# Nanobody mutations at the interface with a Paenibacillus metal-sensitive transcriptional regulator

Target, a metal-sensitive transcriptional regulator from Paenibacillus: MEQAPIVARLRIIEGQIRGIVKLVEQDHNCSQILHQISAVRAASEQVGFIILENHLRKCLLNKTWQEHGDEQIHQLVSMWKNFSKM

Starting binder, a nanobody (VHH): EVQLVESGGGLVQAGESLRLSCAASGSDFRYALWGWYRQPPGKQREGVAAIFSPRVIVYAESVKGRFAISKANAKNTVYLQMNSLRPEDTAVYYCKVIDDTYTYWGQGTQVTVSS

Computed backbone of the complex, before any changes:
Amino acid sequence: MEQAPIVARLRIIEGQIRGIVKLVEQDHNCSQILHQISAVRAASEQVGFIILENHLRKCLLNKTWQEHGDEQIHQLVSMWKNFSKM
Amino acid sequence: EVQLVESGGGLVQAGESLRLSCAASGSDFRYALWGWYRQPPGKQREGVAAIFSPRVIVYAESVKGRFAISKANAKNTVYLQMNSLRPEDTAVYYCKVIDDTYTYWGQGTQVTVSS
Repeated sequence: MEQAPIVARLRIIEGQIRGIVKLVEQDHNCSQILHQISAVRAASEQVGFIILENHLRKCLLNKTWQEHGDEQIHQLVSMWKNFSKM
Repeated sequence: EVQLVESGGGLVQAGESLRLSCAASGSDFRYALWGWYRQPPGKQREGVAAIFSPRVIVYAESVKGRFAISKANAKNTVYLQMNSLRPEDTAVYYCKVIDDTYTYWGQGTQVTVSS
């Protein structure tokens, strides 16, 4: 389904994390390491938004959702709320 | 004590535009899912558009490219800009707000598009 763009983004993050491991191993300064950690956090957040959007679109287009899908949406809102507060 | 009040409906000619507003009171809905639904004459209610944030928005295929949903968290309000209206867009339009516990519906606003 729409998994290939998510996996591609996650593979980039994977490489960024490996880069941070090298910076730590090479005893680079704290500021440089934390800037790279911040980039990983932002990139991971974007992946989370894509996953939530894909799930929401599926729920909106499902005809049964229009009548009886609200329980699933309450859980999605809870996940969104928690994810957005991080 | 939560209330949703829709406004902006009316009678327009095909091809014209309308902007719907839905103002919420009684709670802060910044993290809620906001949506617009419509009930055409003699038909079941159907989803039109939904928004979590400016980056997480979905539309029904029949309105994609013509309608735009947005929200203003500071005003606790969601909007639906409806462009290039068609007679088949004629319906009562409802605002829906879903938080992690409850679902709330507005009273509805009539949109009528004449050919």

The site is largely helical and combines hydrophobic target residues, such as Leu56, Leu60, Trp65, Ile73 and Trp80, with charged ones. The binder's CDR2 lies against Leu56, Leu60 and Trp80, its CDR1 reaches Lys81 and Ser84, and its framework residue Tyr37 meets Trp65. CDR3 runs along the target from Asp70 to Lys81, with a salt bridge at each end. Numbering is sequential along each chain and follows no antibody scheme.

All structures and effects described here are predicted, and none rests on measurement. Each variant is built on and compared with the reference, the best design up to that point. Mutations always refer to the binder.

## T103D

Binder Thr103 in CDR3 hydrogen-bonds to target Asp70 and His74. Relative to the reference, T103D is predicted to give an equivalent binder. Asp103 keeps the bond to His74 but loses the one to Asp70, which suggests that the latter is dispensable here. The mutation is not kept.

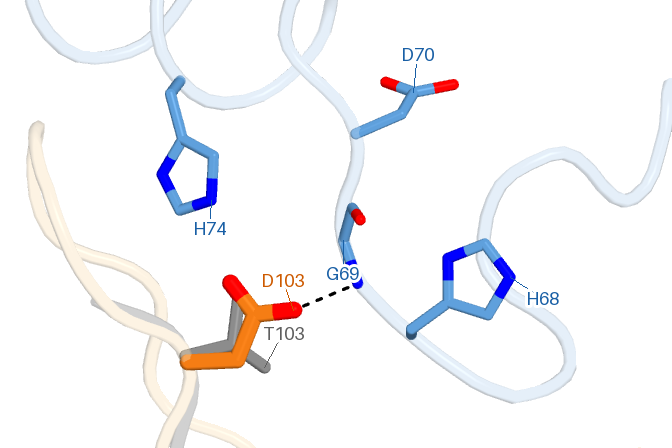
T103D near target Asp70 and His74, with the old side chain in gray, the new one in orange and target residues in blue. The close-ups each come from a single predicted structure, whose polar contacts are dashed; the description keeps to bonds found in a majority of the models.

## Y31F and D99T

Binder Tyr31 rests against target Lys81 and Ser84, and binder Asp99 makes a backbone hydrogen bond to target His74. The Y31F/D99T variant is expected to bind as well as the reference. These contacts persist, and binder Arg55 gains a hydrogen bond to target Gln46. Neither the tyrosine hydroxyl nor the aspartate charge appears essential in this setting, and the reference is unchanged.

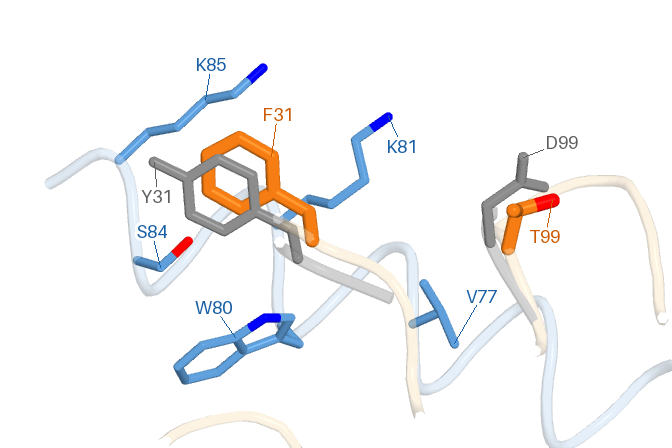
Y31F and D99T with target Val77, Trp80, Lys81 and Ser84.

## L33Q and S53T

Binder Leu33 touches target Leu56, and binder Ser53 touches target Trp80. In the prediction, L33Q with S53T makes the nanobody bind about the same. Gln33 reaches target Ile73 as well as Leu56, while Thr53 stays on Trp80. Both replacements are close in size to the originals, which may explain the tolerance. The pair is not adopted.

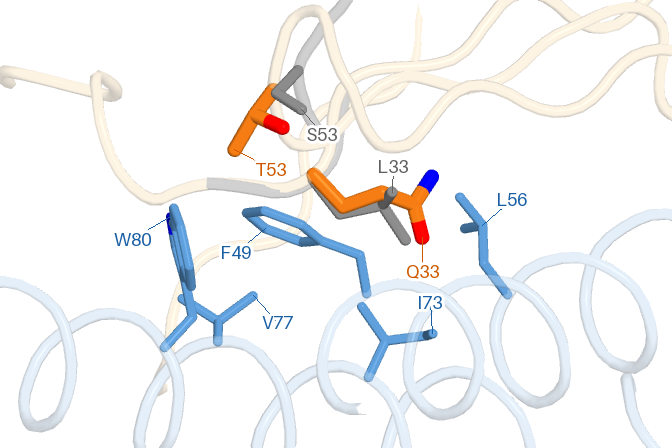
L33Q and S53T with target Leu56, Ile73 and Trp80.

## V56H

Binder Val56 in CDR2 lies against target Glu53. The V56H change is predicted to help binding. His56 retains Glu53 and also contacts target Leu56, so the larger side chain probably covers more of the helix surface. This variant becomes the reference.

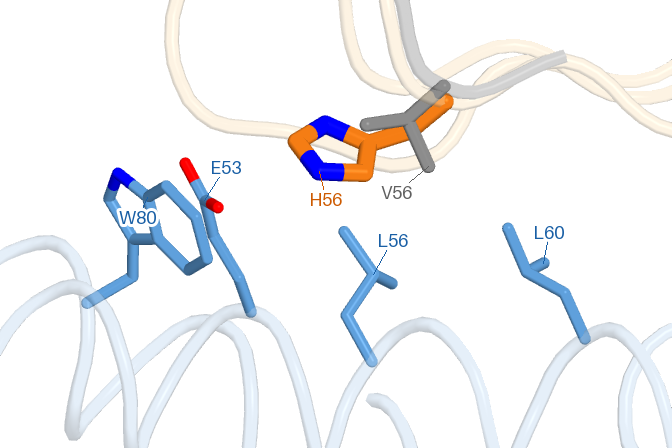
V56H with target Glu53, Leu56, Leu60 and Trp80, the old binder superimposed on the new pose.

## Y31W and A32F

In CDR1, Tyr31 now contacts target Trp80, Lys81 and Ser84, while Ala32 only grazes target Val77. With Y31W and A32F, computed affinity decreases relative to the reference. Trp31 loses Trp80, which binder His56 now touches, and Phe32 finds no stable partner. The loop may accommodate the added bulk poorly, although the two effects cannot be separated. Both mutations are discarded.

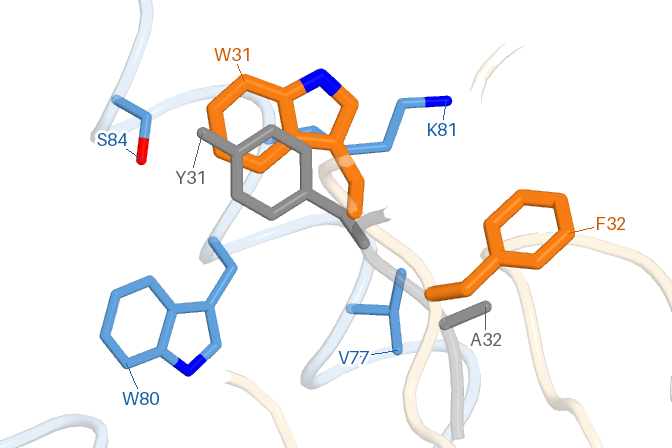
Y31W and A32F with target Val77, Trp80, Lys81 and Ser84.

## D99T

Binder Asp99 is linked to target His74 by a backbone hydrogen bond. When D99T is applied alone, modelled binding stays about the same. The bond survives, as is plausible for a main-chain interaction. Elsewhere, binder Arg55 and His56 gain hydrogen bonds to target Arg57 and Glu53, respectively, but the two arginines bring like charges together and CDR3 loses some packing. These shifts may cancel, and Asp99 is retained.

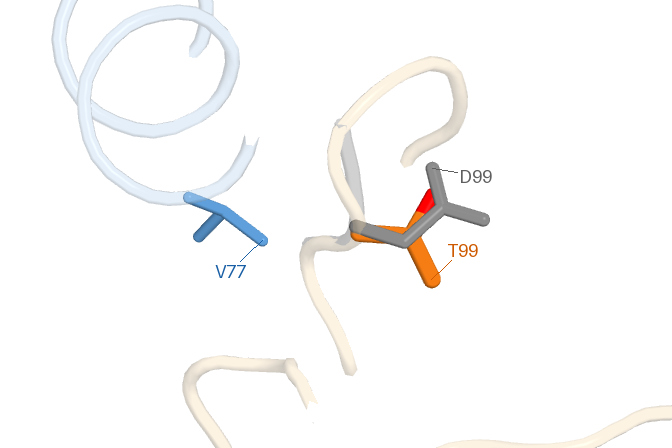
D99T beside target Val77.

## H56R and Y59N

Binder His56 sits against target Glu53 and Leu56, and binder Tyr59 has marginal contact with target Trp65. Relative to the reference, H56R with Y59N yields a poorer predicted binder. Arg56 keeps both contacts and adds a salt bridge to Glu53, whereas Asn59 makes no lasting contact. These contacts do not readily explain the decline, and neither mutation is kept.

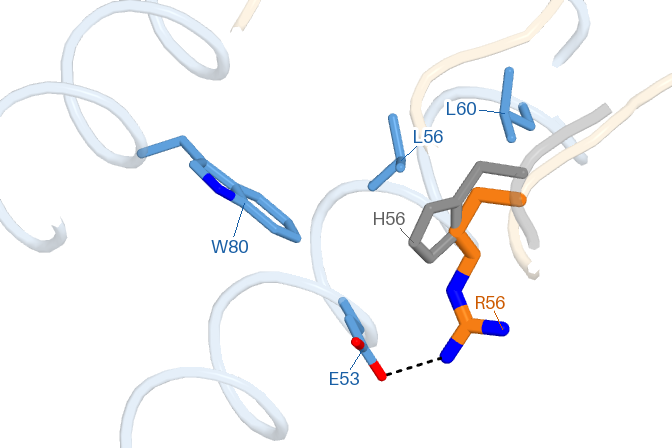
H56R with target Glu53, Leu56, Leu60 and Trp80.

## V58D and T103S

Binder Val58 in CDR2 contacts target Leu60 and Trp65, and binder Thr103 hydrogen-bonds to target Asp70 and His74. The V58D/T103S variant is expected to bind more tightly than the reference.

Asp58 preserves the packing and adds a salt bridge to target Lys63 and a hydrogen bond to Trp65. Ser103 keeps the hydrogen bonds of threonine. Nearby, binder Ile98 gains contact with target Asp70, and binder Asp99 pairs with target Lys81. A carboxylate suits a site offering a lysine amine and an indole NH, but no variant isolates its contribution. Both mutations enter the reference, alongside V56H.

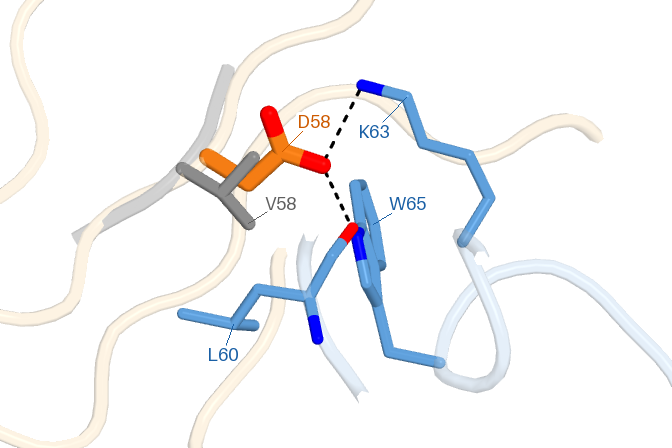
V58D with target Leu60, Lys63 and Trp65.

## A32P and L33R

Binder Ala32 scarcely reaches target Val77, while binder Leu33 now lies against target Trp65 and Ile73. A32P with L33R is predicted to make the nanobody bind far worse. No reliable bound arrangement emerges, so contacts cannot be assigned. Proline may distort CDR1, or arginine may bring a charge into hydrophobic surroundings. The reference stands.

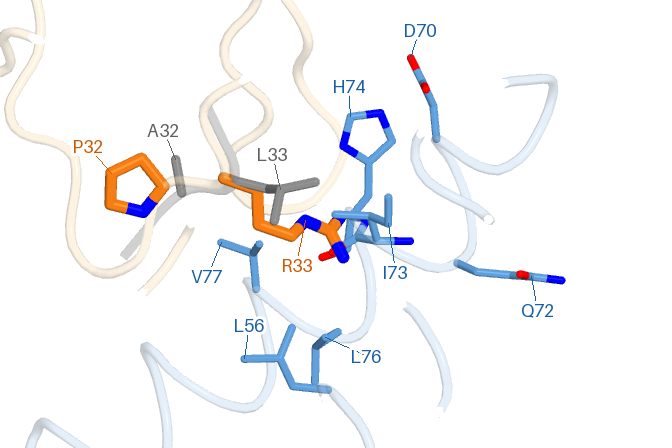
A32P and L33R superimposed on the earlier design's pose, with target Leu56, Ile73 and Val77.

## I98Y and D99Y

In CDR3, Ile98 contacts target Asp70, Ile73 and His74, and Asp99 bonds to target His74 and Lys81. The combined I98Y/D99Y change hurts predicted binding. Tyr98 keeps its neighbors and adds a hydrogen bond to Asp70, but Tyr99 merely leans on Lys81, without the salt bridge or backbone bond. Binder Asp100 also loses packing against target Val77 and Ser78. The losses seem to outweigh the loop's new hydrogen bonds, and the pair is dropped.

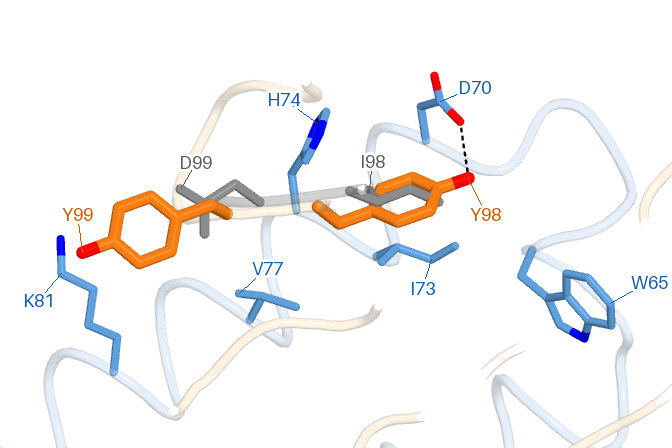
I98Y and D99Y with target Asp70, Ile73, His74 and Lys81.

## D99W and D100H

Binder Asp99 and Asp100 both form salt bridges with target Lys81; the former also bonds to target His74, and the latter touches target Val77 and Ser78. With D99W and D100H, computed affinity falls far below that of the reference. The binder cannot be placed with confidence. Exchanging both acids for rings plausibly removes the charge complementarity with Lys81, and neither mutation is kept.

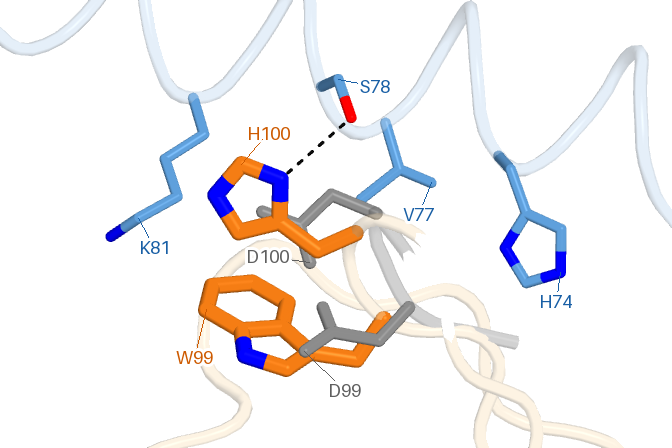
D99W and D100H with target His74, Val77, Ser78 and Lys81.

## A50K

Binder Ala50 in CDR2 sits against target Trp65. When A50K is applied, binding is expected to weaken greatly. The prediction gives no dependable pose, but the effect belongs to this single mutation. A long, charged side chain probably cannot fit where a methyl group meets the indole ring. Ala50 stays.

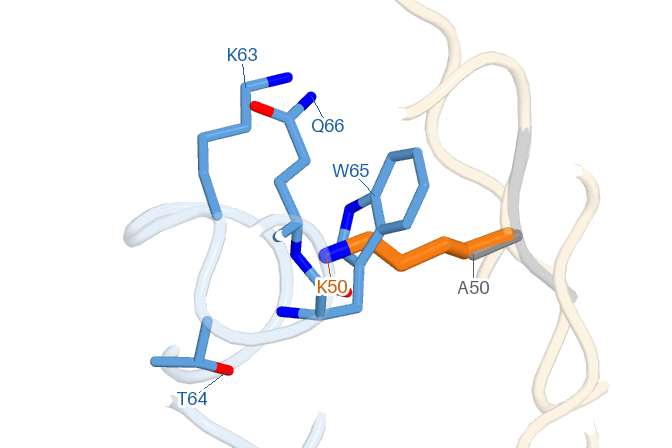
A50K superimposed on the earlier design's pose, with target Lys63, Trp65 and Gln66.

## Y31D and K96Y

Binder Tyr31 contacts target Trp80, Lys81 and Ser84, and binder Lys96 in CDR3 forms a salt bridge with target Asp70. Relative to the reference, Y31D with K96Y is predicted to give a far poorer binder.

Asp31 retains only Lys81, and Tyr96 lies against target Trp65 with the bridge gone. The pose shifts: binder Leu33 and Ala50 leave Trp65, and binder Tyr37 loses its hydrogen bond to that residue's backbone. New contacts, including a salt bridge from binder Asp58 to target Arg57, apparently do not compensate. Either mutation could be responsible, and both are discarded.

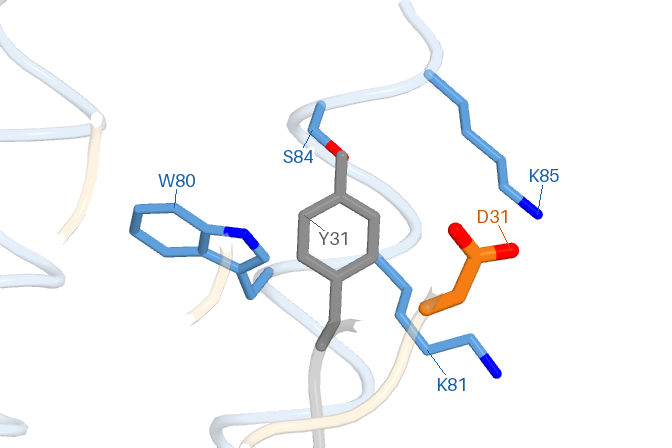
Y31D with target Trp80, Lys81 and Ser84.

## H56F and D99R

Binder His56 touches target Glu53 and Leu56, while binder Asp99 engages target His74 and Lys81. The H56F/D99R variant is expected to bind much less tightly than the reference. Phe56 keeps its contacts and adds target Trp80, but Arg99 has no stable partner, and binder Asp100 loses packing against target Val77 and Ser78. Repulsion between Arg99 and Lys81 is a plausible cause, though a cost from Phe56 cannot be excluded. The reference is unchanged.

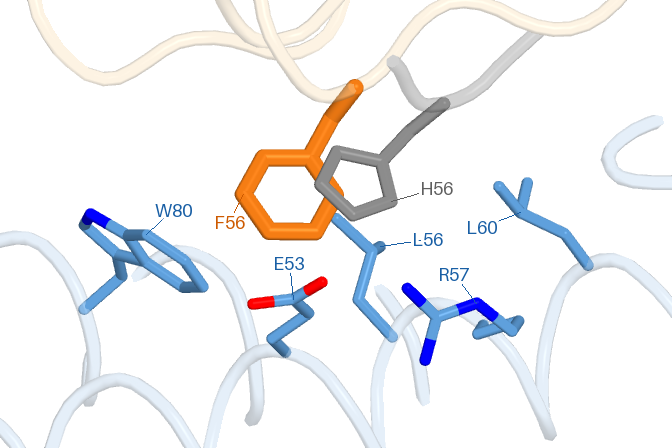
H56F with target Glu53, Leu56 and Trp80.

## D99Y

Binder Asp99, with its backbone bond to target His74 and salt bridge to target Lys81, is here replaced alone. In the prediction, D99Y makes the nanobody bind worse. Tyr99 trades both interactions for packing against Lys81, and binder Asp100 again loses packing while gaining a hydrogen bond to target Ser78. Since threonine is tolerated in earlier references, ring bulk may matter as well as the lost charge. The mutation is not kept.

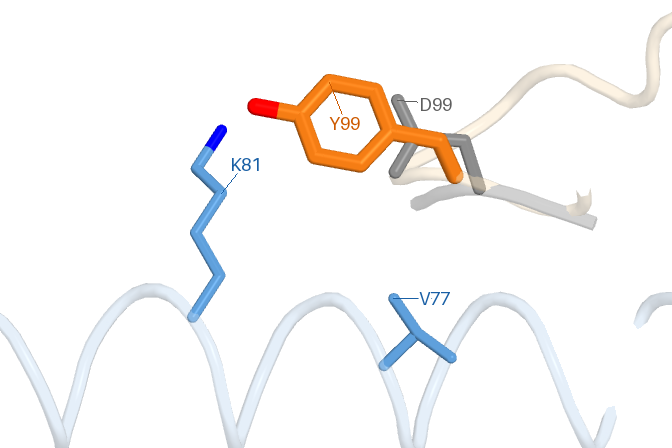
D99Y with target Val77 and Lys81.

## S53T and H56I

Binder Ser53 has no persistent target contact in this reference, and binder His56 touches target Glu53 and Leu56. With S53T and H56I, computed affinity increases relative to the reference.

Thr53 meets target Trp80, and Ile56 adds target Arg57 and Leu60 to the contacts of histidine. Binder Phe52 gains target Cys59 and Leu60, although binder Leu33, Asp58 and Ile98 each lose some packing. The branched side chains probably seat CDR2 more closely on the hydrophobic patch, but their separate shares are unknown. Both mutations enter the reference.

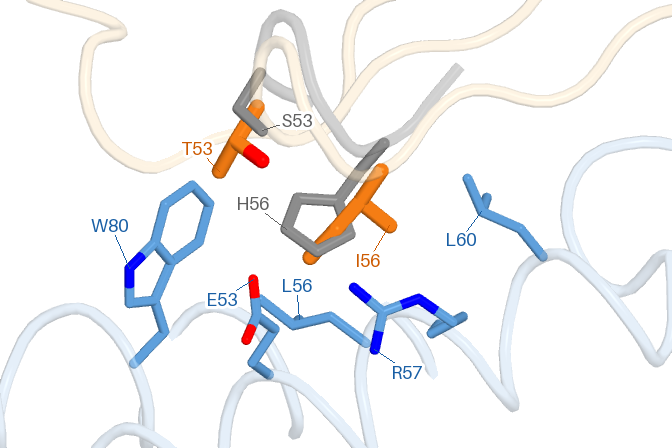
S53T and H56I with target Glu53, Leu56, Arg57, Leu60 and Trp80.

## F52Y and Y102S

Binder Phe52 lies among target Leu56, Cys59, Leu60 and Trp80, while binder Tyr102 in CDR3 only brushes target His74. When F52Y and Y102S are applied, modelled binding weakens. Tyr52 loses Cys59 and Leu60, and Ser102 remains marginal. Added CDR3 contacts with target Lys81 do not offset the change. A hydroxyl may be unfavorable in this nonpolar patch, although F52Y is not tested alone. The pair is discarded.

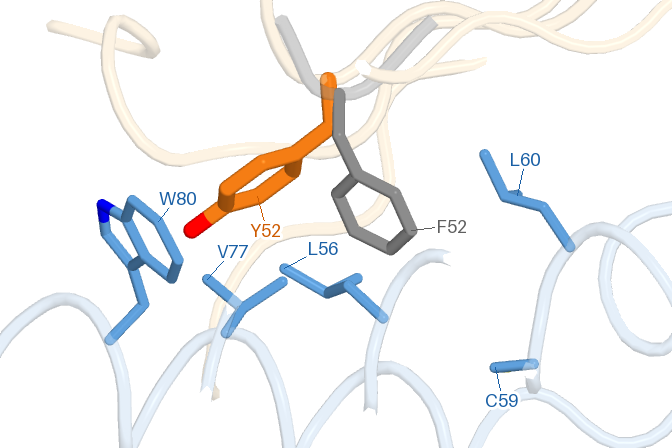
F52Y with target Leu56, Cys59, Leu60 and Trp80.

## The resulting design

The best design overall carries S53T, V56I, V58D and T103S. It is predicted to bind far better than the starting nanobody, with moderate confidence in the modelled interface.

Final binder: EVQLVESGGGLVQAGESLRLSCAASGSDFRYALWGWYRQPPGKQREGVAAIFTPRIIDYAESVKGRFAISKANAKNTVYLQMNSLRPEDTAVYYCKVIDDTYSYWGQGTQVTVSS

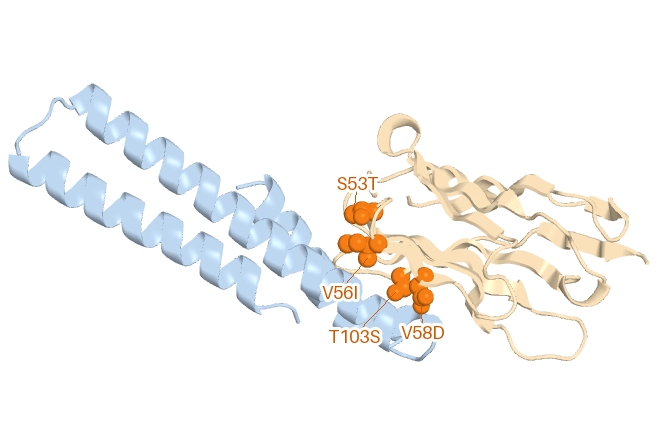
The whole final complex, with the target in pale blue, the binder in pale orange and side chains that differ from the start as orange spheres.

## What the predictions favor against this target

The predictions favor close nonpolar packing of CDR2 against target Leu56, Cys59, Leu60 and Trp80. Binder Phe52 covers this patch, supported by the pairing of Thr53 and Ile56, while an aromatic residue at binder position 31, tyrosine or phenylalanine, covers target Lys81 and Ser84. Around target Trp65, the favored binder has a small Ala50, framework Tyr37 and an acidic Asp58 that also reaches target Lys63.

In CDR3, they favor complementary charges: binder Lys96 opposite target Asp70, and binder Asp100 opposite target Lys81. Between them, binder Ile98 lies on target Ile73 and His74. Binder positions 99 and 103 suit small polar residues that preserve hydrogen bonding to this helix.

The clearest changes to avoid are lysine at binder position 50 and tyrosine at 99, each of which lowers predicted binding alone. Paired mutations also argue against other large residues at 99, added bulk, proline or charge in CDR1, a hydroxyl on Phe52, and loss of Lys96 or Asp100. An added salt bridge or hydrogen bond does not by itself ensure a predicted gain, so each needs to be judged with the rest of the interface.